# Fitting a nanobody to a PIN domain protein

A phenylalanine on a helix, flanked by lysine, arginine and glutamate side chains, is the landmark of this site. The target is a PIN domain-containing protein from Gammaproteobacteria, and the binder is a nanobody. All structures and outcomes here are computed predictions, untested by experiment.

Target: MILVDTAIWVNHLHQRNEELSALLDNDAILIHPFVIGELACGSLRHRRRVLTGLHEIPSIDMVSNRGVMDFIERNALFSVGIGWIDAHLLAATARTEGCQLWTRDKRLQFQAERLNISHSCVYA

Starting nanobody, numbered sequentially: QVQLQESGGGLVQAGGSLRLSCAASGNISSIDDMGWYRQAPGKEREFVAGITFRRTGYADSVKGRFTISRDNAKNTVYLQMNSLKPEDTAVYYCAAPDSKSNDLYWGQGTQVTVSS

Here is the predicted structure of the unmutated complex.
């Protein structure tokens, strides 16, 4: 299963991403409620249709705010250039067996790789 | 600008050991994390090991055999590679994410060749 960050969703909604489309067709995608929330704060073409479609995607089990605070400390995720929502994505991915995080943010990807939960990206 | 310089690569027989070094220099104030990646011929570059402060992480293929460590006074990270296998043959790259921007700095690479 693959959890996809907000930036990849934004790009896909602007210009179709072939890998994401294939993963969706194979039921290999989970979505985080905070990613839906971030997308909902943006400018969405066909907003109602898009948000309805995002809610049809299986949701990953969230880690509580306290659980994410503990996760940050245990894994030294402070001062590394990632945010609160990023930490939530990492924690939810790490909790979910067989799940990997897909991101294009190099700082977040480095941490996901260190935690052994990264979906592979091609480095240029 | 940040420069990363790897050293310590070479030819070694299977079961042997090597220690790689990566020295960071230049404008390193935003460099808090460092790691090692490798690329075998015909394969994509893959993560090997990373260190954030004192927290380390390893790819499954190297866990228990490789150890990453850091000397903050020298701005240098090391990769101790033990029990080397022919499958470990690759160019090894040092990398450092910039904590204040979305930049990832790479070294030039050092060749590790493990003969059977």
């Amino acid at each position: 299963m693959i959890l996809v960050d907000t930036a990849i969703w934004v790009n896909h909604l602007h210009q179709r991403n072939e890998e994401l489309s294939a993963l969706l067709d194979n039921d290999a995608i989970l979505i985080h409620p905070f990613v839906i929330g971030e997308l909902a704060c943006g400018s969405l073409r066909h907003r109602r249709r898009v948000l309805t479609g995002l809610h049809e995607i299986p949701s990953i089990d969230m880690v509580s705010n306290r659980g994410v605070m503990d996760f940050i400390e245990r894994n030294a995720l402070f001062s590394v250039g990632i945010g609160w929502i990023d930490a939530h994505l990492l924690a939810a991915t790490a909790r979910t067996e067989g799940c990997q995080l897909w991101t294009r943010d190099k700082r977040l990807q480095f941490q996901a790789e260190r935690l052994n939960i990264s979906h592979s990206c091609v480095y240029a | 600008q940040v420069q990363l310089q790897e050293s310590g690569g070479g030819l070694v027989q299977a079961g042997g050991s090597l220690r790689l070094s990566c020295a960071a220099s230049g404008n390193i104030s935003s460099i808090d994390d460092m790691g090692w990646y490798r690329q075998a011929p015909g394969k994509e570059r893959e993560f090997v090991a990373g260190i954030t402060f004192r927290r380390t992480g390893y790819a499954d293929s190297v866990k228990g055999r490789f150890t990453i460590s850091r000397d903050n006074a020298k701005n240098t990270v090391y990769l101790q590679m033990n029990s080397l296998k022919p499958e470990d043959t690759a160019v090894y790259y040092c990398a450092a994410p910039d904590s204040k921007s979305n930049d990832l700095y790479w070294g030039q690479g050092t060749q590790v060749t493990v003969s059977s």

That phenylalanine is the target's Phe110, and binder Asp33 and Pro97 rest against it. The nanobody's CDR3 loop covers target Lys106 and Arg107, CDR2 reaches Ala76 and Arg114, and the framework meets Glu113 and Tyr123. Each mutant is made from the best design so far, the parent.

## CDR2 and CDR3 along the Phe110 helix

G57N adds a side chain to a CDR2 glycine that grazes target Arg114. Versus the parent, it is predicted to bind far worse. No reliable pose emerges, perhaps because the position needs glycine's small size or backbone freedom.

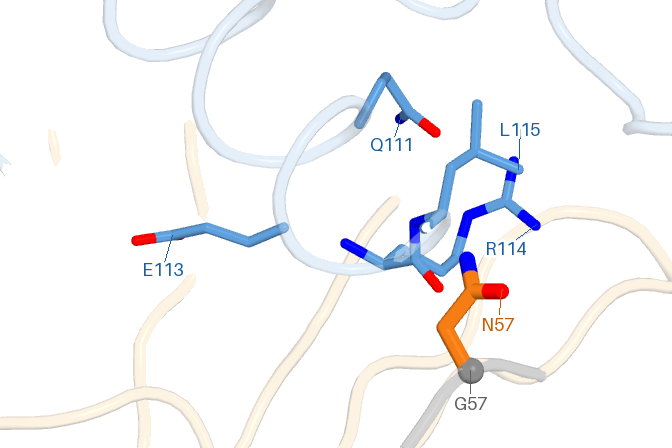
G57N overlaid on the parent's pose near target Glu113 and Arg114, with the old residue gray, the new orange and the target's blue. Throughout, dashed lines are the polar contacts of just the one model drawn; a bond that most other predictions lack is treated as absent in the text.

N102D changes a CDR3 asparagine that lies against target Lys106 and hydrogen-bonds to its backbone. Once it is introduced, the nanobody becomes a much weaker binder in the model and cannot be placed with confidence. Aspartate's side chain cannot donate a hydrogen bond, which may outweigh any attraction to the lysine.

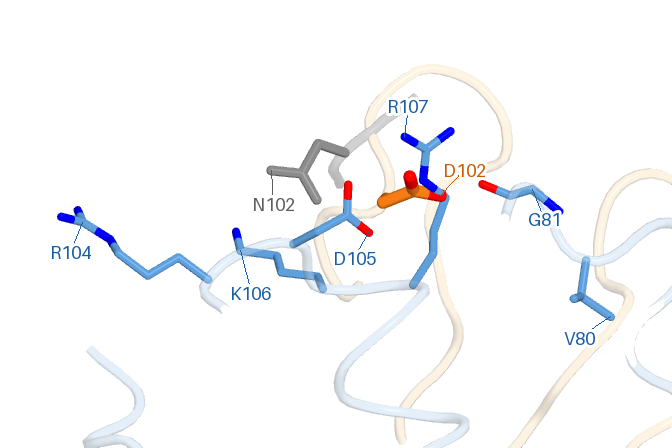
N102D overlaid on the parent's pose near target Asp105, Lys106 and Arg107.

L104F replaces a CDR3 leucine touching target Lys106 and Tyr123. The binder bearing it is predicted to engage the target more tightly, and becomes the parent. Phe104 contacts target Lys106 and Phe110, while the backbone of binder Ser101 gains a hydrogen bond to target Arg107. A nonpolar group probably suits the neighboring ring and lysine stem, though no single contact need explain the gain.

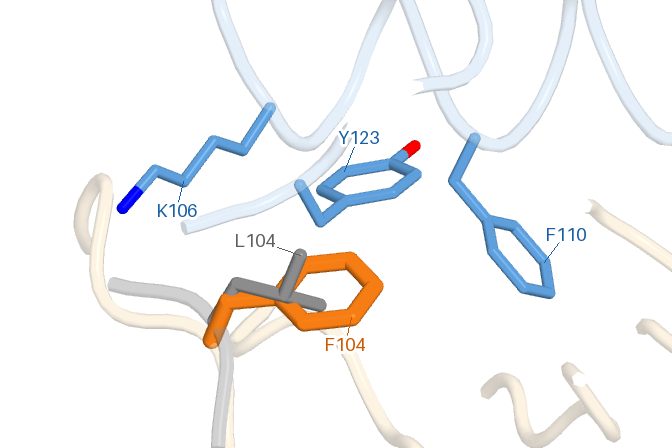
L104F with target Lys106, Phe110 and Tyr123.

## CDR2, facing Ala76 and Arg114

F53W enlarges a ring that brushes target Ala76 and Phe78. According to the model, it leaves binding about the same, so the parent stays. Trp53 lies against target Ala76, Phe78 and Ser79 and hydrogen-bonds to the Phe78 backbone, yet these extra contacts bring no clear benefit.

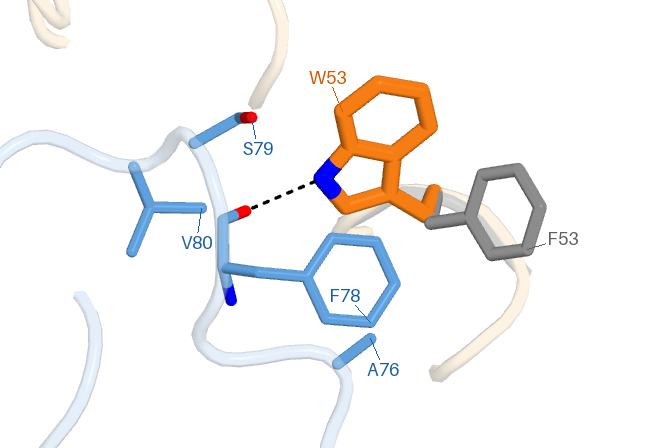
F53W with target Ala76, Phe78, Ser79 and Val80.

Y58W alters a tyrosine just within reach of target Arg114. Carrying it, the binder is expected to attach far less firmly. Trp58 only skims target Arg114 and Asn116, so the contacts don't explain the drop.

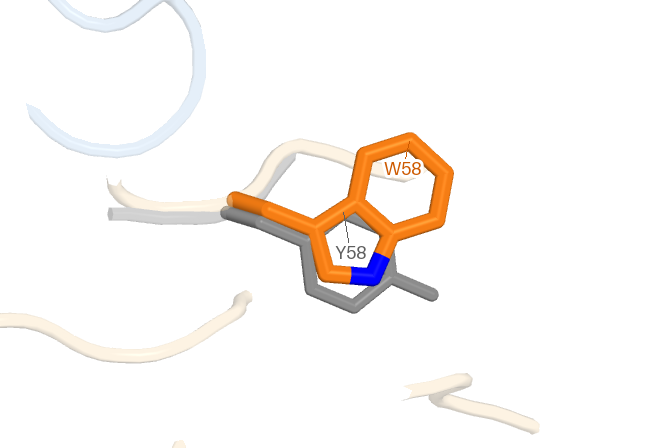
Y58W, with no target residue close enough to draw.

I51L moves the branch point of a side chain in marginal contact with target Phe110 and Arg114. Versus the parent, this mutant binds far worse in the prediction, with no dependable pose. Isoleucine's shape may support CDR2 from within the nanobody.

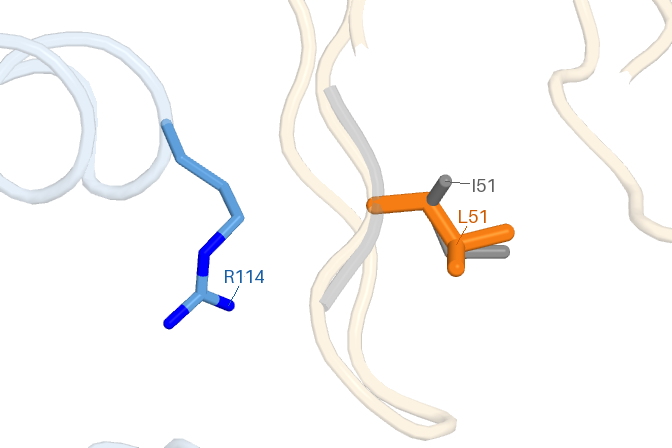
I51L with target Arg114.

F53Y adds a hydroxyl to the ring brushing target Ala76 and Phe78. Once it is introduced, the nanobody becomes a tighter predicted binder, and the edit is kept. Tyr53 settles against both residues, and binder Tyr37 picks up target Val122. Tyrosine may suit a partly exposed spot, packing its ring while offering water a polar tip.

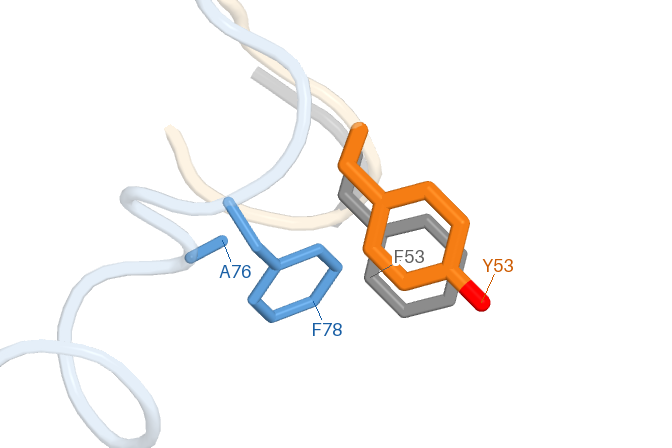
F53Y with target Ala76 and Phe78.

## CDR3, facing Lys106 and Arg107

P97W replaces the proline seated on target Arg107 and Phe110. The binder bearing it is modelled as engaging far less tightly than the parent. No convincing complex forms, plausibly because the loop loses proline's compact shape and rigidity.

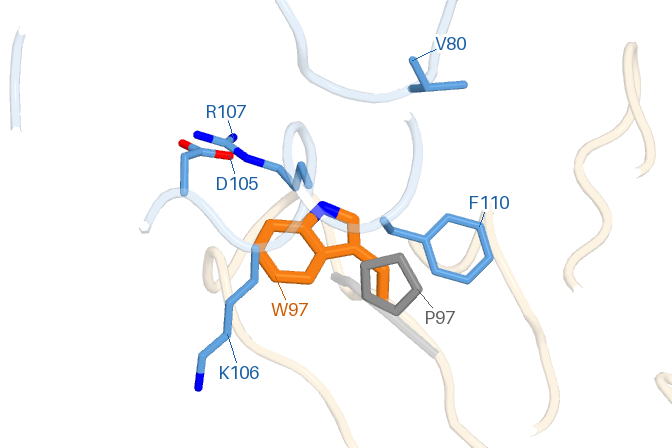
P97W overlaid on the parent's pose near target Lys106, Arg107 and Phe110.

N102D comes up again in the current parent, where Asn102 still touches target Lys106 and bonds to its backbone. According to the model, it sharply decreases binding. The pose is again uncertain, consistent with a need for the amide's hydrogen bond donor.

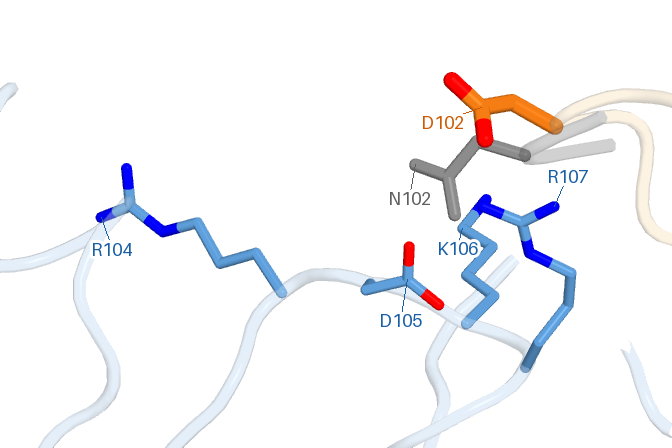
N102D overlaid on the parent's pose near target Arg104, Asp105, Lys106 and Arg107.

P97N puts a small polar residue in place of the proline on target Arg107 and Phe110. Carrying it, the binder is predicted to attach far less firmly, without a settled pose. Since asparagine and tryptophan both fare badly, losing proline is a likelier cause than bulk alone.

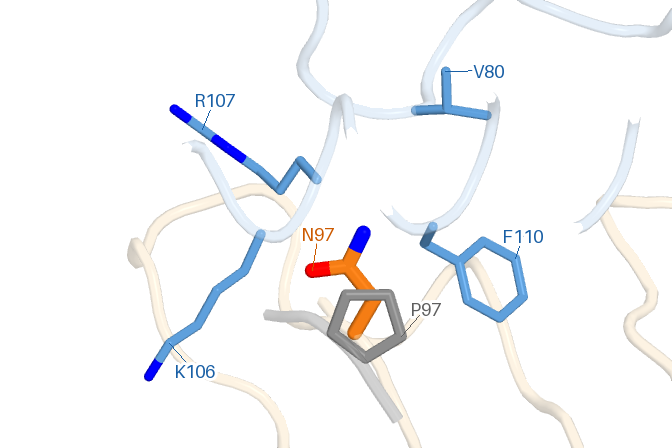
P97N with target Val80, Lys106, Arg107 and Phe110.

## CDR1, facing Ser79

D32N neutralizes an aspartate that scarcely reaches target Ser79. Versus the parent, it is predicted to bind better, and it is carried forward. Asn32 hydrogen-bonds to the backbone of target Ser79, probably helped by its new donor group. Binder Thr52 also gains hydrogen bonds to target Gln111 and Arg114, and the binder's Arg55 backbone gains one to Arg114. Meanwhile binder Tyr37 leaves target Cys121 and Val122, and binder Phe104 leaves Val122, suggesting a small shift in seating.

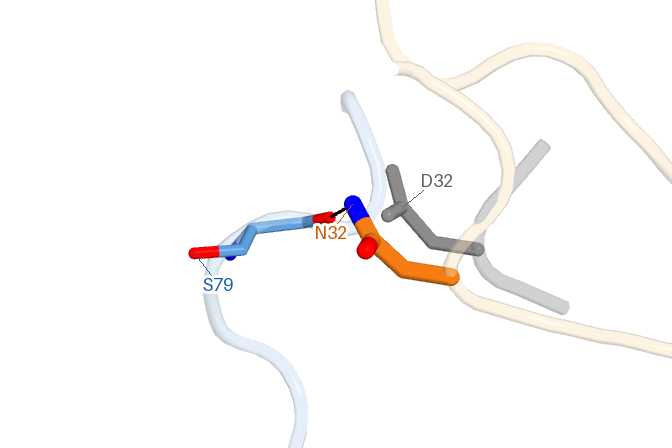
D32N with target Ser79.

## Around Phe110 and Arg114

F104I removes the ring lying on target Lys106 and Phe110. Once it is introduced, the modelled binder is neither clearly tighter nor weaker, and Phe104 stays. Ile104 packs only against target Lys106, while binder Asn102 gains contact with target Asp105. Ring-to-ring contact therefore seems dispensable.

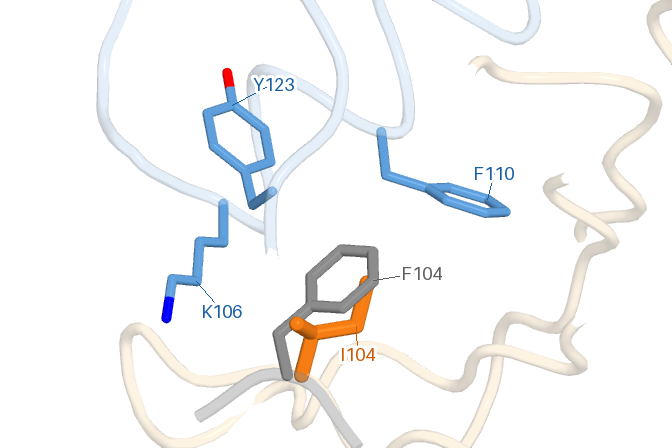
F104I with target Lys106, Phe110 and Tyr123.

Y58H shrinks the ring skimming target Arg114 and Asn116. The binder bearing it is expected to engage about as tightly as the parent, which is retained. His58 just grazes target Arg114, so this position may accept a smaller ring more easily than a larger one.

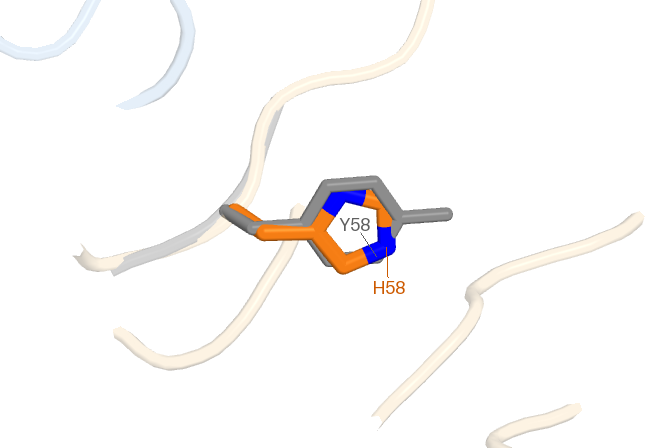
Y58H, with no target residue near enough to show.

G50L adds bulk at a CDR2 glycine lightly touching target Phe110 and Arg114. According to the model, it greatly decreases binding. No trustworthy pose remains, likely because leucine takes up space the target helix needs.

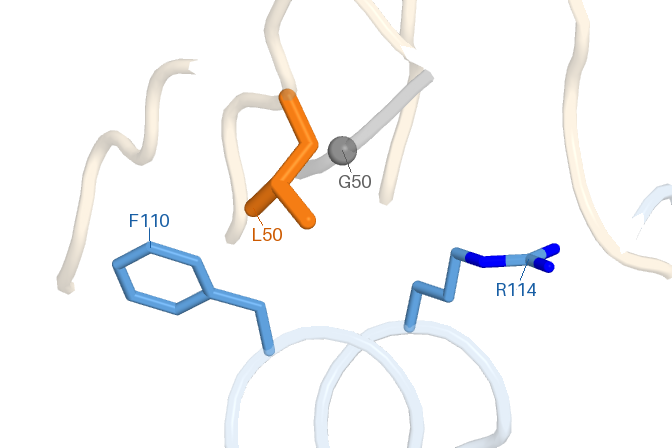
G50L with target Phe110 and Arg114.

F104H swaps the ring on target Lys106 and Phe110 for a more polar one. Carrying it, the binder is predicted to attach much less firmly, and its placement is unresolved. With isoleucine tolerated, hydrophobicity appears to matter more here than aromaticity.

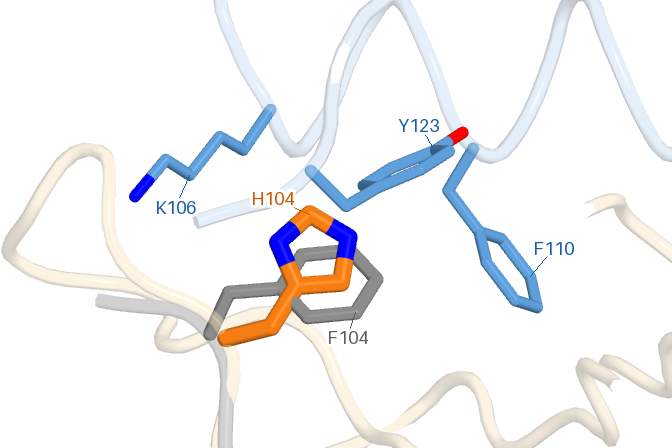
F104H overlaid on the parent's pose near target Lys106, Phe110 and Tyr123.

R55G removes a CDR2 arginine that hydrogen-bonds to the backbone of target Arg74, lies along Asn75 and Ala76, and bonds through its own backbone to Arg114. Versus the parent, it is predicted to bind about equally well, and is not kept. Gly55 hardly meets target Ala76 and Arg114. Binder Thr52 gives up target Ala76 and its bonds to Gln111 and Arg114, and picks up Val80. New backbone hydrogen bonds may compensate, from binder Thr56 to target Arg114 and from binder Tyr58 to target Asn116.

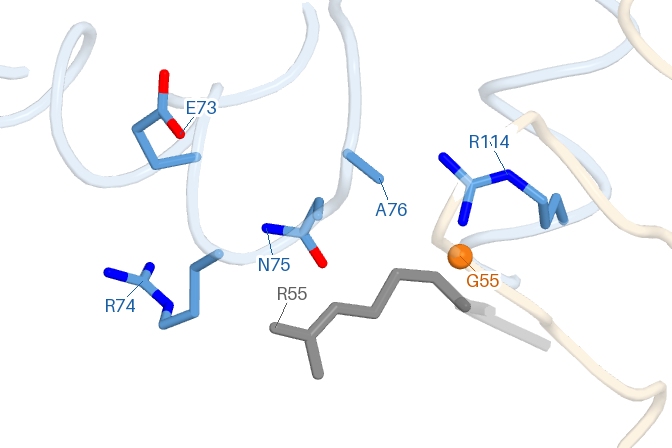
R55G with target Arg74, Asn75, Ala76 and Arg114.

## The whole interface

The best design is D32N/F53Y/L104F, predicted to bind far better than the starting nanobody.

Its sequence: QVQLQESGGGLVQAGGSLRLSCAASGNISSINDMGWYRQAPGKEREFVAGITYRRTGYADSVKGRFTISRDNAKNTVYLQMNSLKPEDTAVYYCAAPDSKSNDFYWGQGTQVTVSS

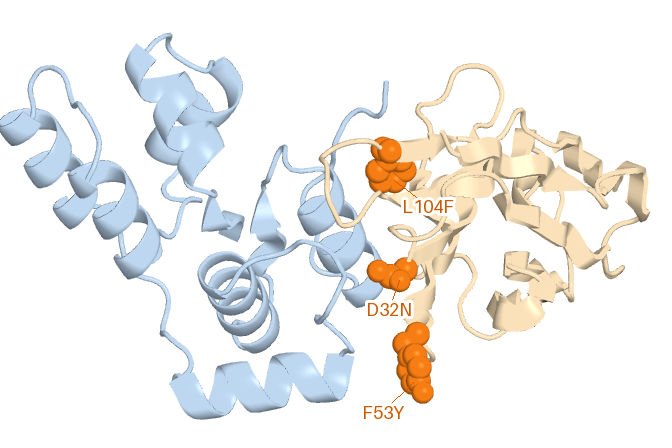
The final complex, with the target pale blue, the binder pale orange and the D32N/F53Y/L104F side chains as orange spheres.

Over the target's Lys106, Arg107 and Phe110, the predictions favor a binder with proline at 97 and a hydrophobic side chain at 104, either phenylalanine or isoleucine. They prefer asparagine to aspartate at binder positions 32 and 102, where it can hydrogen-bond to target backbone, even though the site is rich in positive charge. Against target Ala76, they favor tyrosine at 53.

Several unedited binder residues complete the modelled interface: Asp33 on target Val80, Phe110 and Gln111, Thr52 bonded to target Gln111 and Arg114, and the framework aromatics Tyr37, Phe47 and Trp106 across target Glu113, Arg114 and Tyr123. Their individual importance is untested.

The predictions argue for keeping the binder's Gly50, Ile51 and Gly57, and for avoiding tryptophan at 58 and histidine at 104. Contacts alone are a poor guide to what can change: the well-connected binder Arg55 appears replaceable, while those glycines hardly touch the target and seem to need to stay small.